Designing a minibinder against a bacterial CAAX prenyl protease-like protein

The target is a bacterial protein with a CAAX prenyl protease 2/lysostaphin resistance protein A-like domain, and the sequence used may cover just that domain. The site is mostly helical and largely hydrophobic, with exposed glycines and a few polar side chains.

Target sequence: MHLGGPPWISIAVGIFLTGTYGLLRSVSSALGEEIGWRGFLVPELSKTTSFTLTSLISGMVWSLWHYPILIYGDYNAGTPTWYGLTCFTVMVVSSSFVFAWMRLKSGSLWTSAILHGSHNLYIQAILTPLTRNTGKTAWYIDEFGCVLPLVTIVFAAYFWSKRRELPAQ

Starting binder, 67 residues: DEYEEFMRKAFKEDVKIMAEKLGVDVTDEEIDEVFDFGYGFGPDYFTYNFYLFIFLFLVVKIVKKLL

In silico complex, binder last:
């Protein structure tokens, strides 16, 4: 691709290409993960316990599954490890309410796979790299900063409030 | 199909070893159900996610035991 125009054209073209082709790749990768998390774990837990506990348990398990690479992989540069893990854990557990609700309501992996893949694409691959780094941005952005957990708590509360719309187990 | 039966046998053996260490009871029928689910997405997919499915199955068994 020739990108010889003003810088904003190169950025817009990059966002468009990443947002189309990259989305397909990101959703495909996320689908492989979601087969286990929302294809198996969430439905099996929902047979045993309530939506609230299903979401909390699957969110905690999904968070814990990431911890070895987060602790030893130098993943959260710019903040203490405890801060990044806490923010990540709150974000993942809160988002589990959204993912579980969509999976249980739709009966399909595709809703959760699209949401998962879109999050990874737009937050990690597009928005975080394009956000100006002021040396303090690591405390606020990405999966290890505080903004995503605050936003996902709001969505978690919303979908938790709609839990009575879910089909019986 | 020789690969599927090899993988099923290996999966069952590893699940039973880990279930014994965790103090949870498993049946061949339960193990076959999770194997069939994961392997149904293809042998390459299941091979890459072999221990993930063991882990998720055992999480379900632990939760059932605790609740």
């Amino acid at each position: 691709m020739h990108l010889g125009g003003p810088p904003w054209i190169s950025i817009a073209v990059g966002i468009f290409l990443t947002g189309t082709y990259g989305l397909l790749r990101s959703v495909s990768s996320a689908l492989g993960e979601e087969i286990g998390w929302r294809g198996f774990l969430v439905p099996e837990l929902s047979k045993t316990t309530s939506f609230t506990l299903t979401s909390l348990i699957s969110g905690m398990v999904w968070s814990l599954w990431h911890y070895p690479i987060l602790i030893y992989g130098d993943y959260n540069a710019g903040t203490p490890t405890w801060y990044g893990l806490t923010c990540f854990t709150v974000m993942v557990v809160s988002s589990s309410f959204v993912f579980a609700w969509m999976r249980l309501k739709s009966g399909s992996l595709w809703t959760s796979a699209i949401l998962h893949g879109s999050h990874n694409l737009y937050i990690q691959a597009i928005l975080t790299p394009l956000t100006r780094n002021t040396g303090k941005t690591a405390w606020y952005i990405d999966e290890f900063g505080c903004v995503l957990p605050l936003v996902t708590i709001v969505f978690a509360a919303y979908f938790w409030s709609k839990r009575r719309e879910l089909p019986a187990q | 199909d020789e690969y599927e039966e090899f993988m099923r046998k290996a999966f069952k053996e590893d699940v039973k070893i880990m279930a014994e260490k965790l103090g949870v009871d498993v049946t061949d029928e339960e193990i076959d159900e999770v194997f069939d689910f994961g392997y149904g997405f293809g042998p390459d997919y299941f091979t890459y996610n072999f221990y993930l499915f063991i882990f998720l199955f055992l999480v379900v068994k632990i939760v059932k035991k605790l609740l």

All structures and outcomes here are computed predictions of the interface, and none has been measured. The binder meets the site mainly through its second and third helices. Every replacement is in the binder, and each mutant is built on and compared with the running best, initially the starting design.

Phe41Ile+Val60Leu comes out behind in the prediction. Originally Phe41, in helix 2, rests on target Ile35, and Val60, in helix 3, on target Glu44. The mutant cannot be placed reliably, so neither the lost ring nor the longer side chain can be singled out.

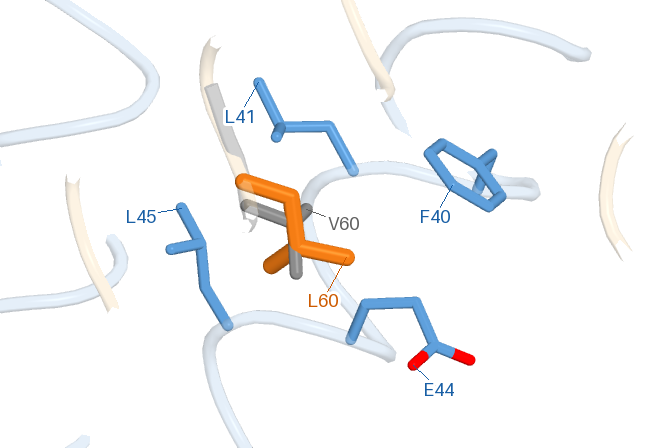
Val60Leu beside target Phe40, Leu41, Glu44 and Leu45, with the old side chain gray, the new one orange and the target's residues blue. Throughout, dashed lines are the polar contacts of just the one model drawn; some don't hold up in repeat predictions, and the text doesn't count them.

With Phe37Tyr+Phe41Tyr, predicted binding is improved. Both helix 2 rings keep their packing, position 37 against target Ile35, Gly39 and Phe40, and position 41 against Ile35. Tyr37 also hydrogen-bonds to the backbone of Ile35 and Gly39, while binder Phe57 loosens from Phe40. Either hydroxyl could be responsible, and the pair becomes the running best.

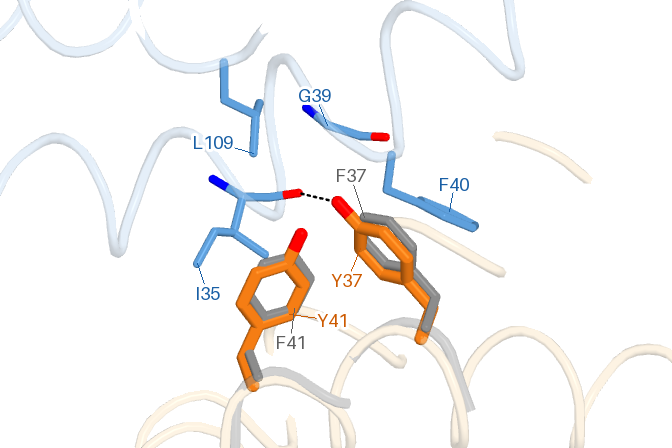
Phe37Tyr+Phe41Tyr with target Ile35, Gly39, Phe40 and Leu109.

Tyr41Thr+Phe53Tyr falls far behind in the prediction. It removes the ring on target Ile35 and adds a hydroxyl to the helix 3 ring lying on target Gly36. Lost packing or crowding could be the cause, but there is no trustworthy pose to inspect.

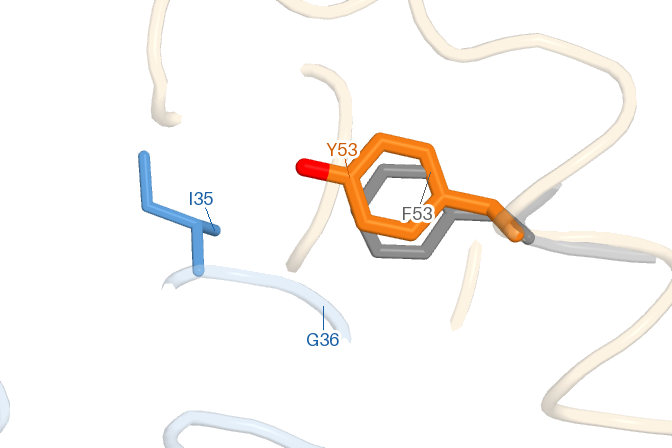
Phe53Tyr near target Ile35 and Gly36.

For Phe57Tyr+Val59Leu, predicted binding is reduced. In helix 3, Tyr57 sits more fully on target Phe40 and Leu59 retains target Val61. Binder Tyr41 reaches target Leu109, and binder Tyr45 moves its hydrogen bonding from target Gly32 to Ser28. However, binder Phe53 and Val63 leave target Gly36 and Ile57, respectively, suggesting that the extra bulk shifts the helix.

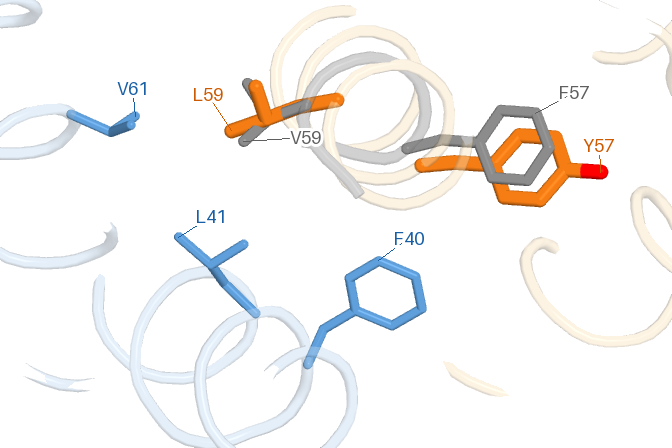
Phe57Tyr+Val59Leu with target Phe40, Leu41 and Val61.

Asp25Glu leaves predicted binding essentially unchanged. Neither acid makes a lasting target contact from this loop position. Binder Phe57 settles back onto target Phe40 without evident benefit, and Asp25 stays.

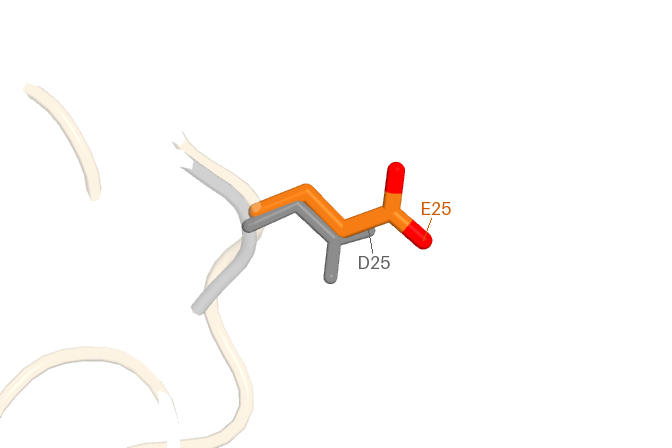
Asp25Glu, with no target residue close enough to draw.

Tyr45Phe+Leu67Ile comes out behind in the prediction. Phe45, in helix 3, still covers target Gly32 and Ile35 but cannot make the tyrosine's hydrogen bond to the Gly32 backbone. Terminal Ile67 keeps target Thr49, while binder Phe53 loses target Gly36. The missing hydroxyl is a plausible cause, though it is not tested alone.

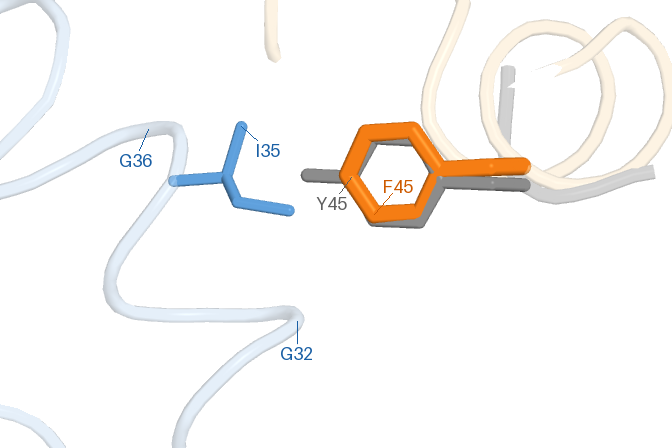
Tyr45Phe against target Gly32, Ile35 and Gly36.

Val59Ile makes no real difference to predicted binding. Isoleucine keeps valine's beta branch and its contact with target Val61, and also reaches target Leu41. The extra carbon seems tolerated, but the running best keeps valine.

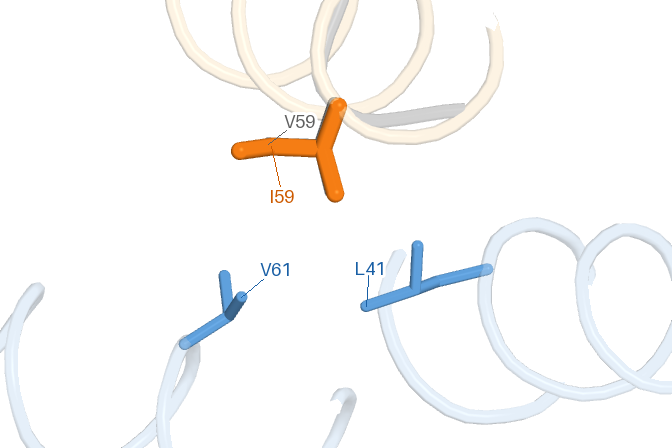
Val59Ile beside target Leu41 and Val61.

With Tyr45Thr+Leu56Tyr, predicted binding is sharply reduced. Threonine is probably too short to reproduce Tyr45's hydrogen bond to target Gly32. Leu56, midway along helix 3, nestles among target Gly36, Trp37, Phe40 and Leu41, where tyrosine may not fit. Both explanations are tentative because the mutant's placement is uncertain.

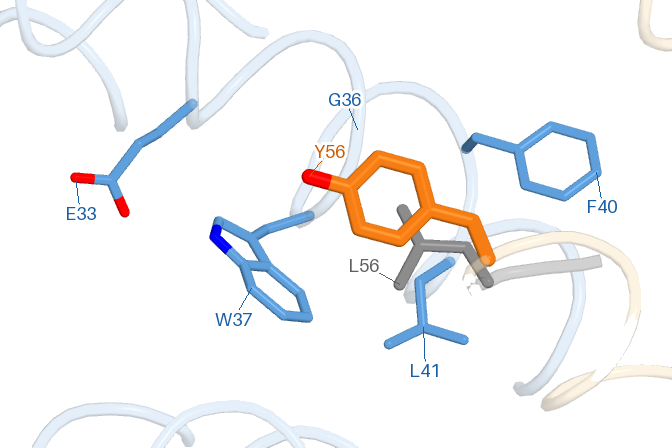
Leu56Tyr among target Glu33, Gly36, Trp37, Phe40 and Leu41.

Leu56Ala+Val59Leu comes out far behind in the prediction. Alanine would leave much of leucine's hydrophobic pocket empty, while Leu59 adds bulk by target Val61. No dependable pose emerges, and since Leu59 has already appeared in a losing pair, Ala56 cannot take all the blame.

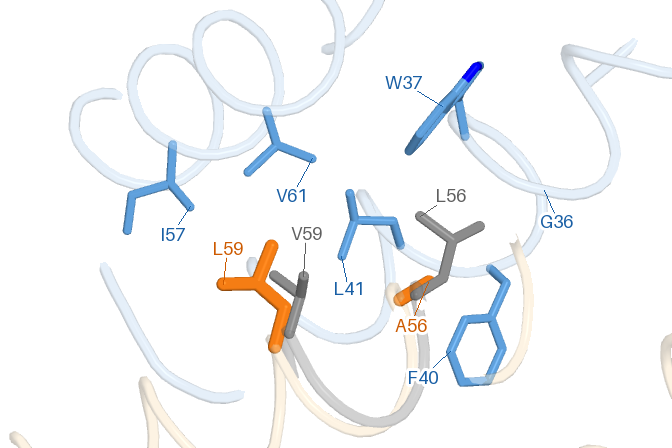
Leu56Ala+Val59Leu with target Gly36, Trp37, Phe40, Leu41, Ile57 and Val61.

Predicted binding is greatly reduced by Val34Phe+Phe57Gly. Val34, in helix 2, packs against target Phe40, which binder Phe57 only grazes. A ring at 34 may crowd that spot and glycine may weaken helix 3, but the model finds no convincing arrangement to check this against.

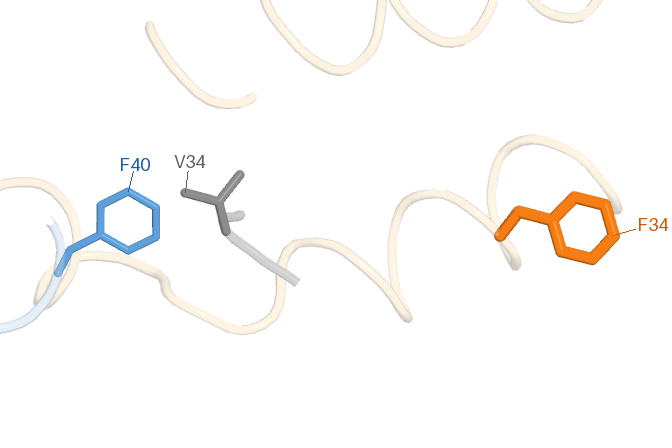
Val34Phe near target Phe40, with the mutant laid onto the earlier design's pose.

Gly38Ala+Thr47Glu comes out ahead in the prediction. Neither position holds a steady target contact before or after. Alanine and glutamate favor helices more than glycine and threonine do, so the pair may steady helices 2 and 3. Binder Tyr41 gains target Leu109, binder Tyr37 leaves target Phe40, and binder Tyr45 trades its bond to target Gly32 for the backbone and side chain of Ser28. That switch also occurred in a losing mutant, so contacts alone do not explain the gain. Both replacements join the running best.

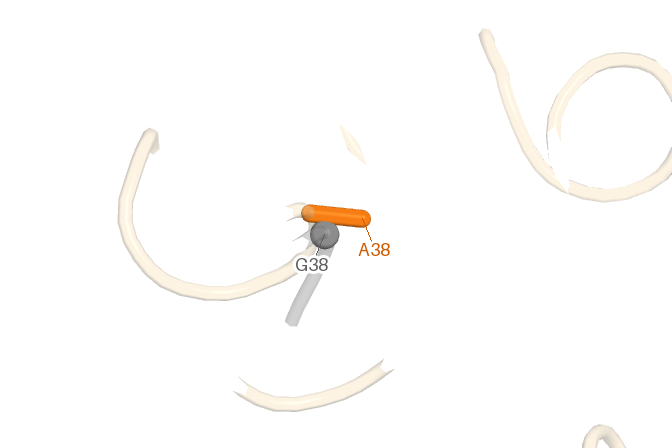
Gly38Ala, with no target residue near enough to show.

Tyr41Gly+Lys64Thr drops far behind in the prediction. Glycine gives up the packing on target Ile35 and Leu109. Near the end of helix 3, Thr64 hydrogen-bonds to target Thr48 but forfeits the salt bridge that lysine makes with target Glu44 in the running best. Binder Tyr45 also loses target Ser28 and Leu31, returning to Gly32. The new bonds apparently cannot offset these losses.

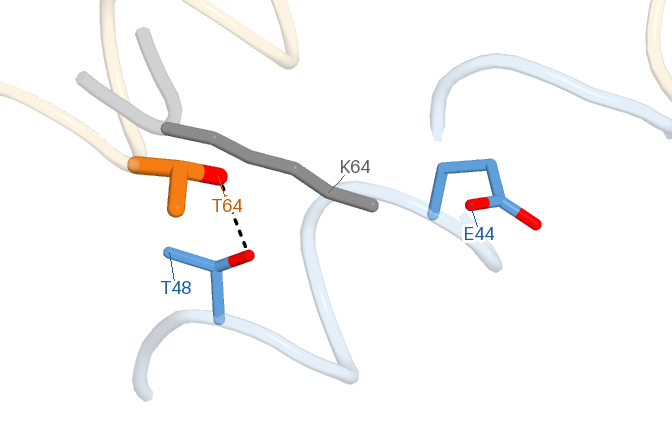
Lys64Thr beside target Glu44 and Thr48.

Val60Ala+Leu67Gln reduces predicted binding. Valine lies against target Phe40 and Glu44, whereas alanine only skims Leu41, Glu44 and Leu45. Glutamine likewise barely reaches target Thr48 and Thr49, where leucine rested. Thinner packing probably contributes, and the contacts with target Leu109 and Ser28 disappear too.

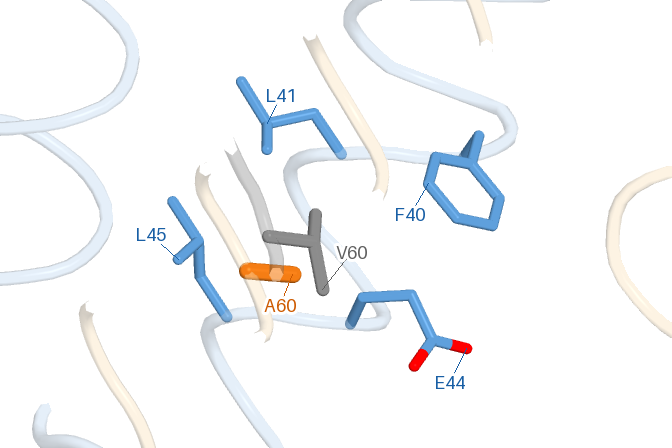
Val60Ala with target Phe40, Leu41, Glu44 and Leu45.

Tyr41Glu+Tyr48Leu is behind in the prediction. Glu41 keeps target Ile35 but loses Leu109 and brings a charge to a hydrophobic patch. Leu48, in helix 3, gives up the tyrosine's packing on target Gly32 and Glu33. Either lost ring could matter.

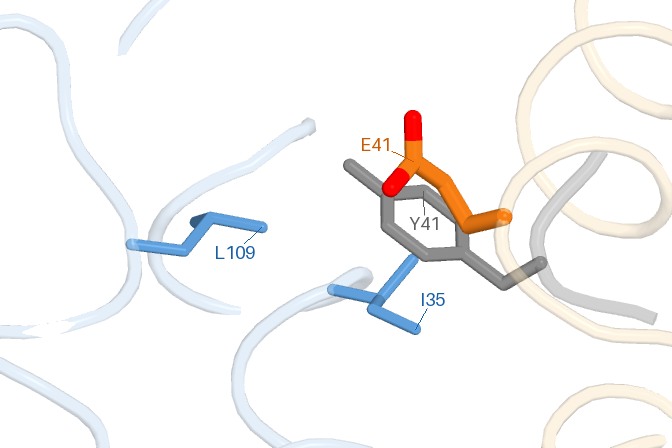
Tyr41Glu near target Ile35 and Leu109.

With Tyr48Phe+Leu56Pro, predicted binding is strongly reduced. Phe48 no longer holds target Gly32 and Glu33. Pro56 retains target Gly36, Trp37 and Leu41 but loses Phe40, and proline, lacking an amide hydrogen, probably distorts helix 3. Consistent with that, binder Asn49 loses its hydrogen bond to the Gly32 backbone and binder Lys64 its salt bridge.

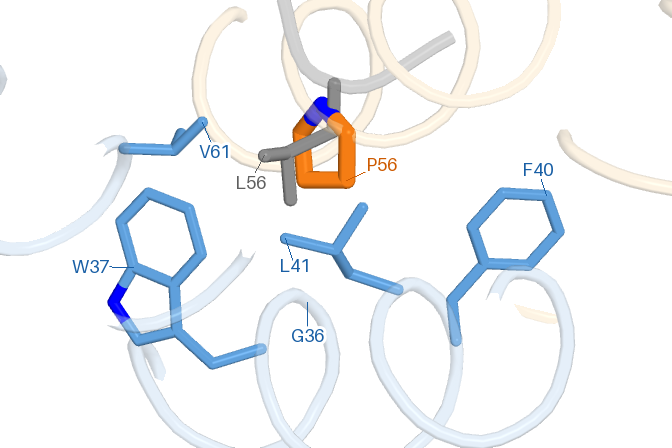
Leu56Pro among target Gly36, Trp37, Phe40, Leu41 and Val61.

Predicted binding is about the same with Tyr37Phe. The ring stays on target Gly39 and exchanges Ile35 for Phe40, while the backbone hydrogen bonds vanish. This hydroxyl therefore looks dispensable here, hinting that the earlier tyrosine pair may have owed more to Tyr41. The running best retains Tyr37.

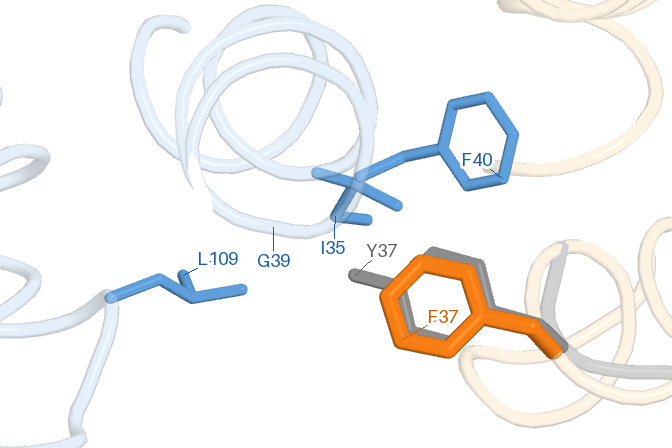
Tyr37Phe with target Ile35, Gly39, Phe40 and Leu109.

Phe53Met improves predicted binding. Phenylalanine touches target Ile35, Gly36 and Phe40, whereas methionine keeps only Phe40, which binder Tyr37 and Phe57 now also pack against. A slimmer, flexible side chain may let its neighbors settle around that ring, although Phe57 has made this contact before without benefit. Met53 is carried forward.

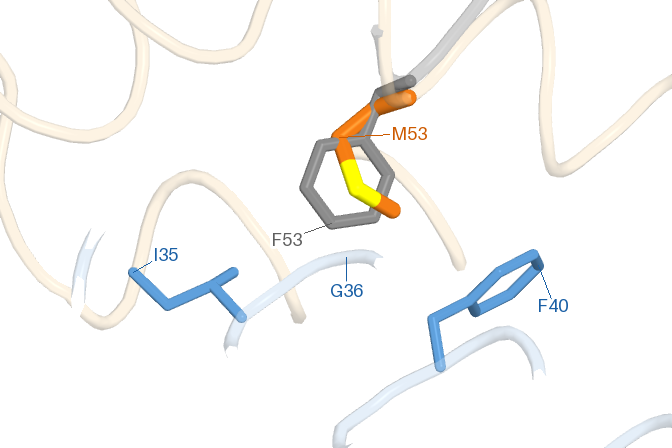
Phe53Met beside target Ile35, Gly36 and Phe40.

The best design overall is Phe37Tyr+Gly38Ala+Phe41Tyr+Thr47Glu+Phe53Met. It comes out far ahead of the start in the prediction, and its interface is modelled with confidence.

Final binder: DEYEEFMRKAFKEDVKIMAEKLGVDVTDEEIDEVFDYAYGYGPDYFEYNFYLMIFLFLVVKIVKKLL

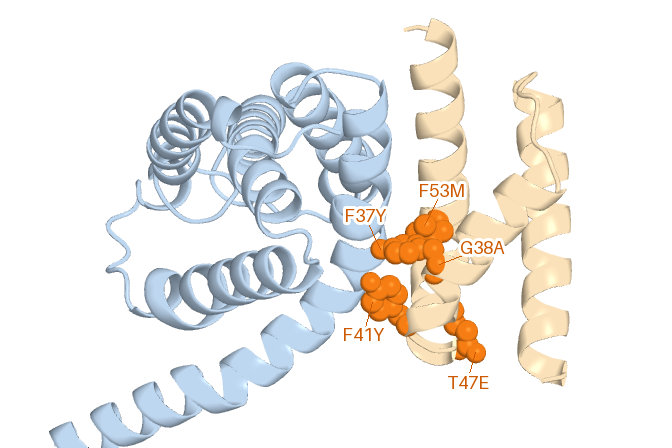
The whole final complex, with the target pale blue, the binder pale orange and side chains that differ from the start as orange spheres.

The predictions favor a binder whose hydrophobic core contacts follow helix 3. Leu56 fills the pocket formed by target Gly36, Trp37, Phe40 and Leu41, with Leu52 and Phe55 covering target Trp65 and valine or isoleucine at 59 on target Val61. Binder Val34, Phe57, Val60 and a flexible Met53 gather around target Phe40, joined by either tyrosine or phenylalanine at 37.

At one end of this patch, the preference is for binder tyrosines: Tyr41 on target Ile35 and Leu109, Tyr45 bonding to Ser28, and Tyr48 over Gly32 and Glu33, with binder Asn49 bonding to the Gly32 backbone. At the other, binder Lys64 pairs with target Glu44, while binder Val63 and Leu67 supply nonpolar packing. Away from the interface, helix-friendly Ala38 and Glu47 are favored as a pair.

The predictions argue against losing the ring at 41, replacing the tyrosines at 45 and 48, shrinking or enlarging Leu56 or Val60, and putting glycine or proline at contact positions in the helices. These cautions all rest on paired replacements, so the cost of each one alone remains uncertain.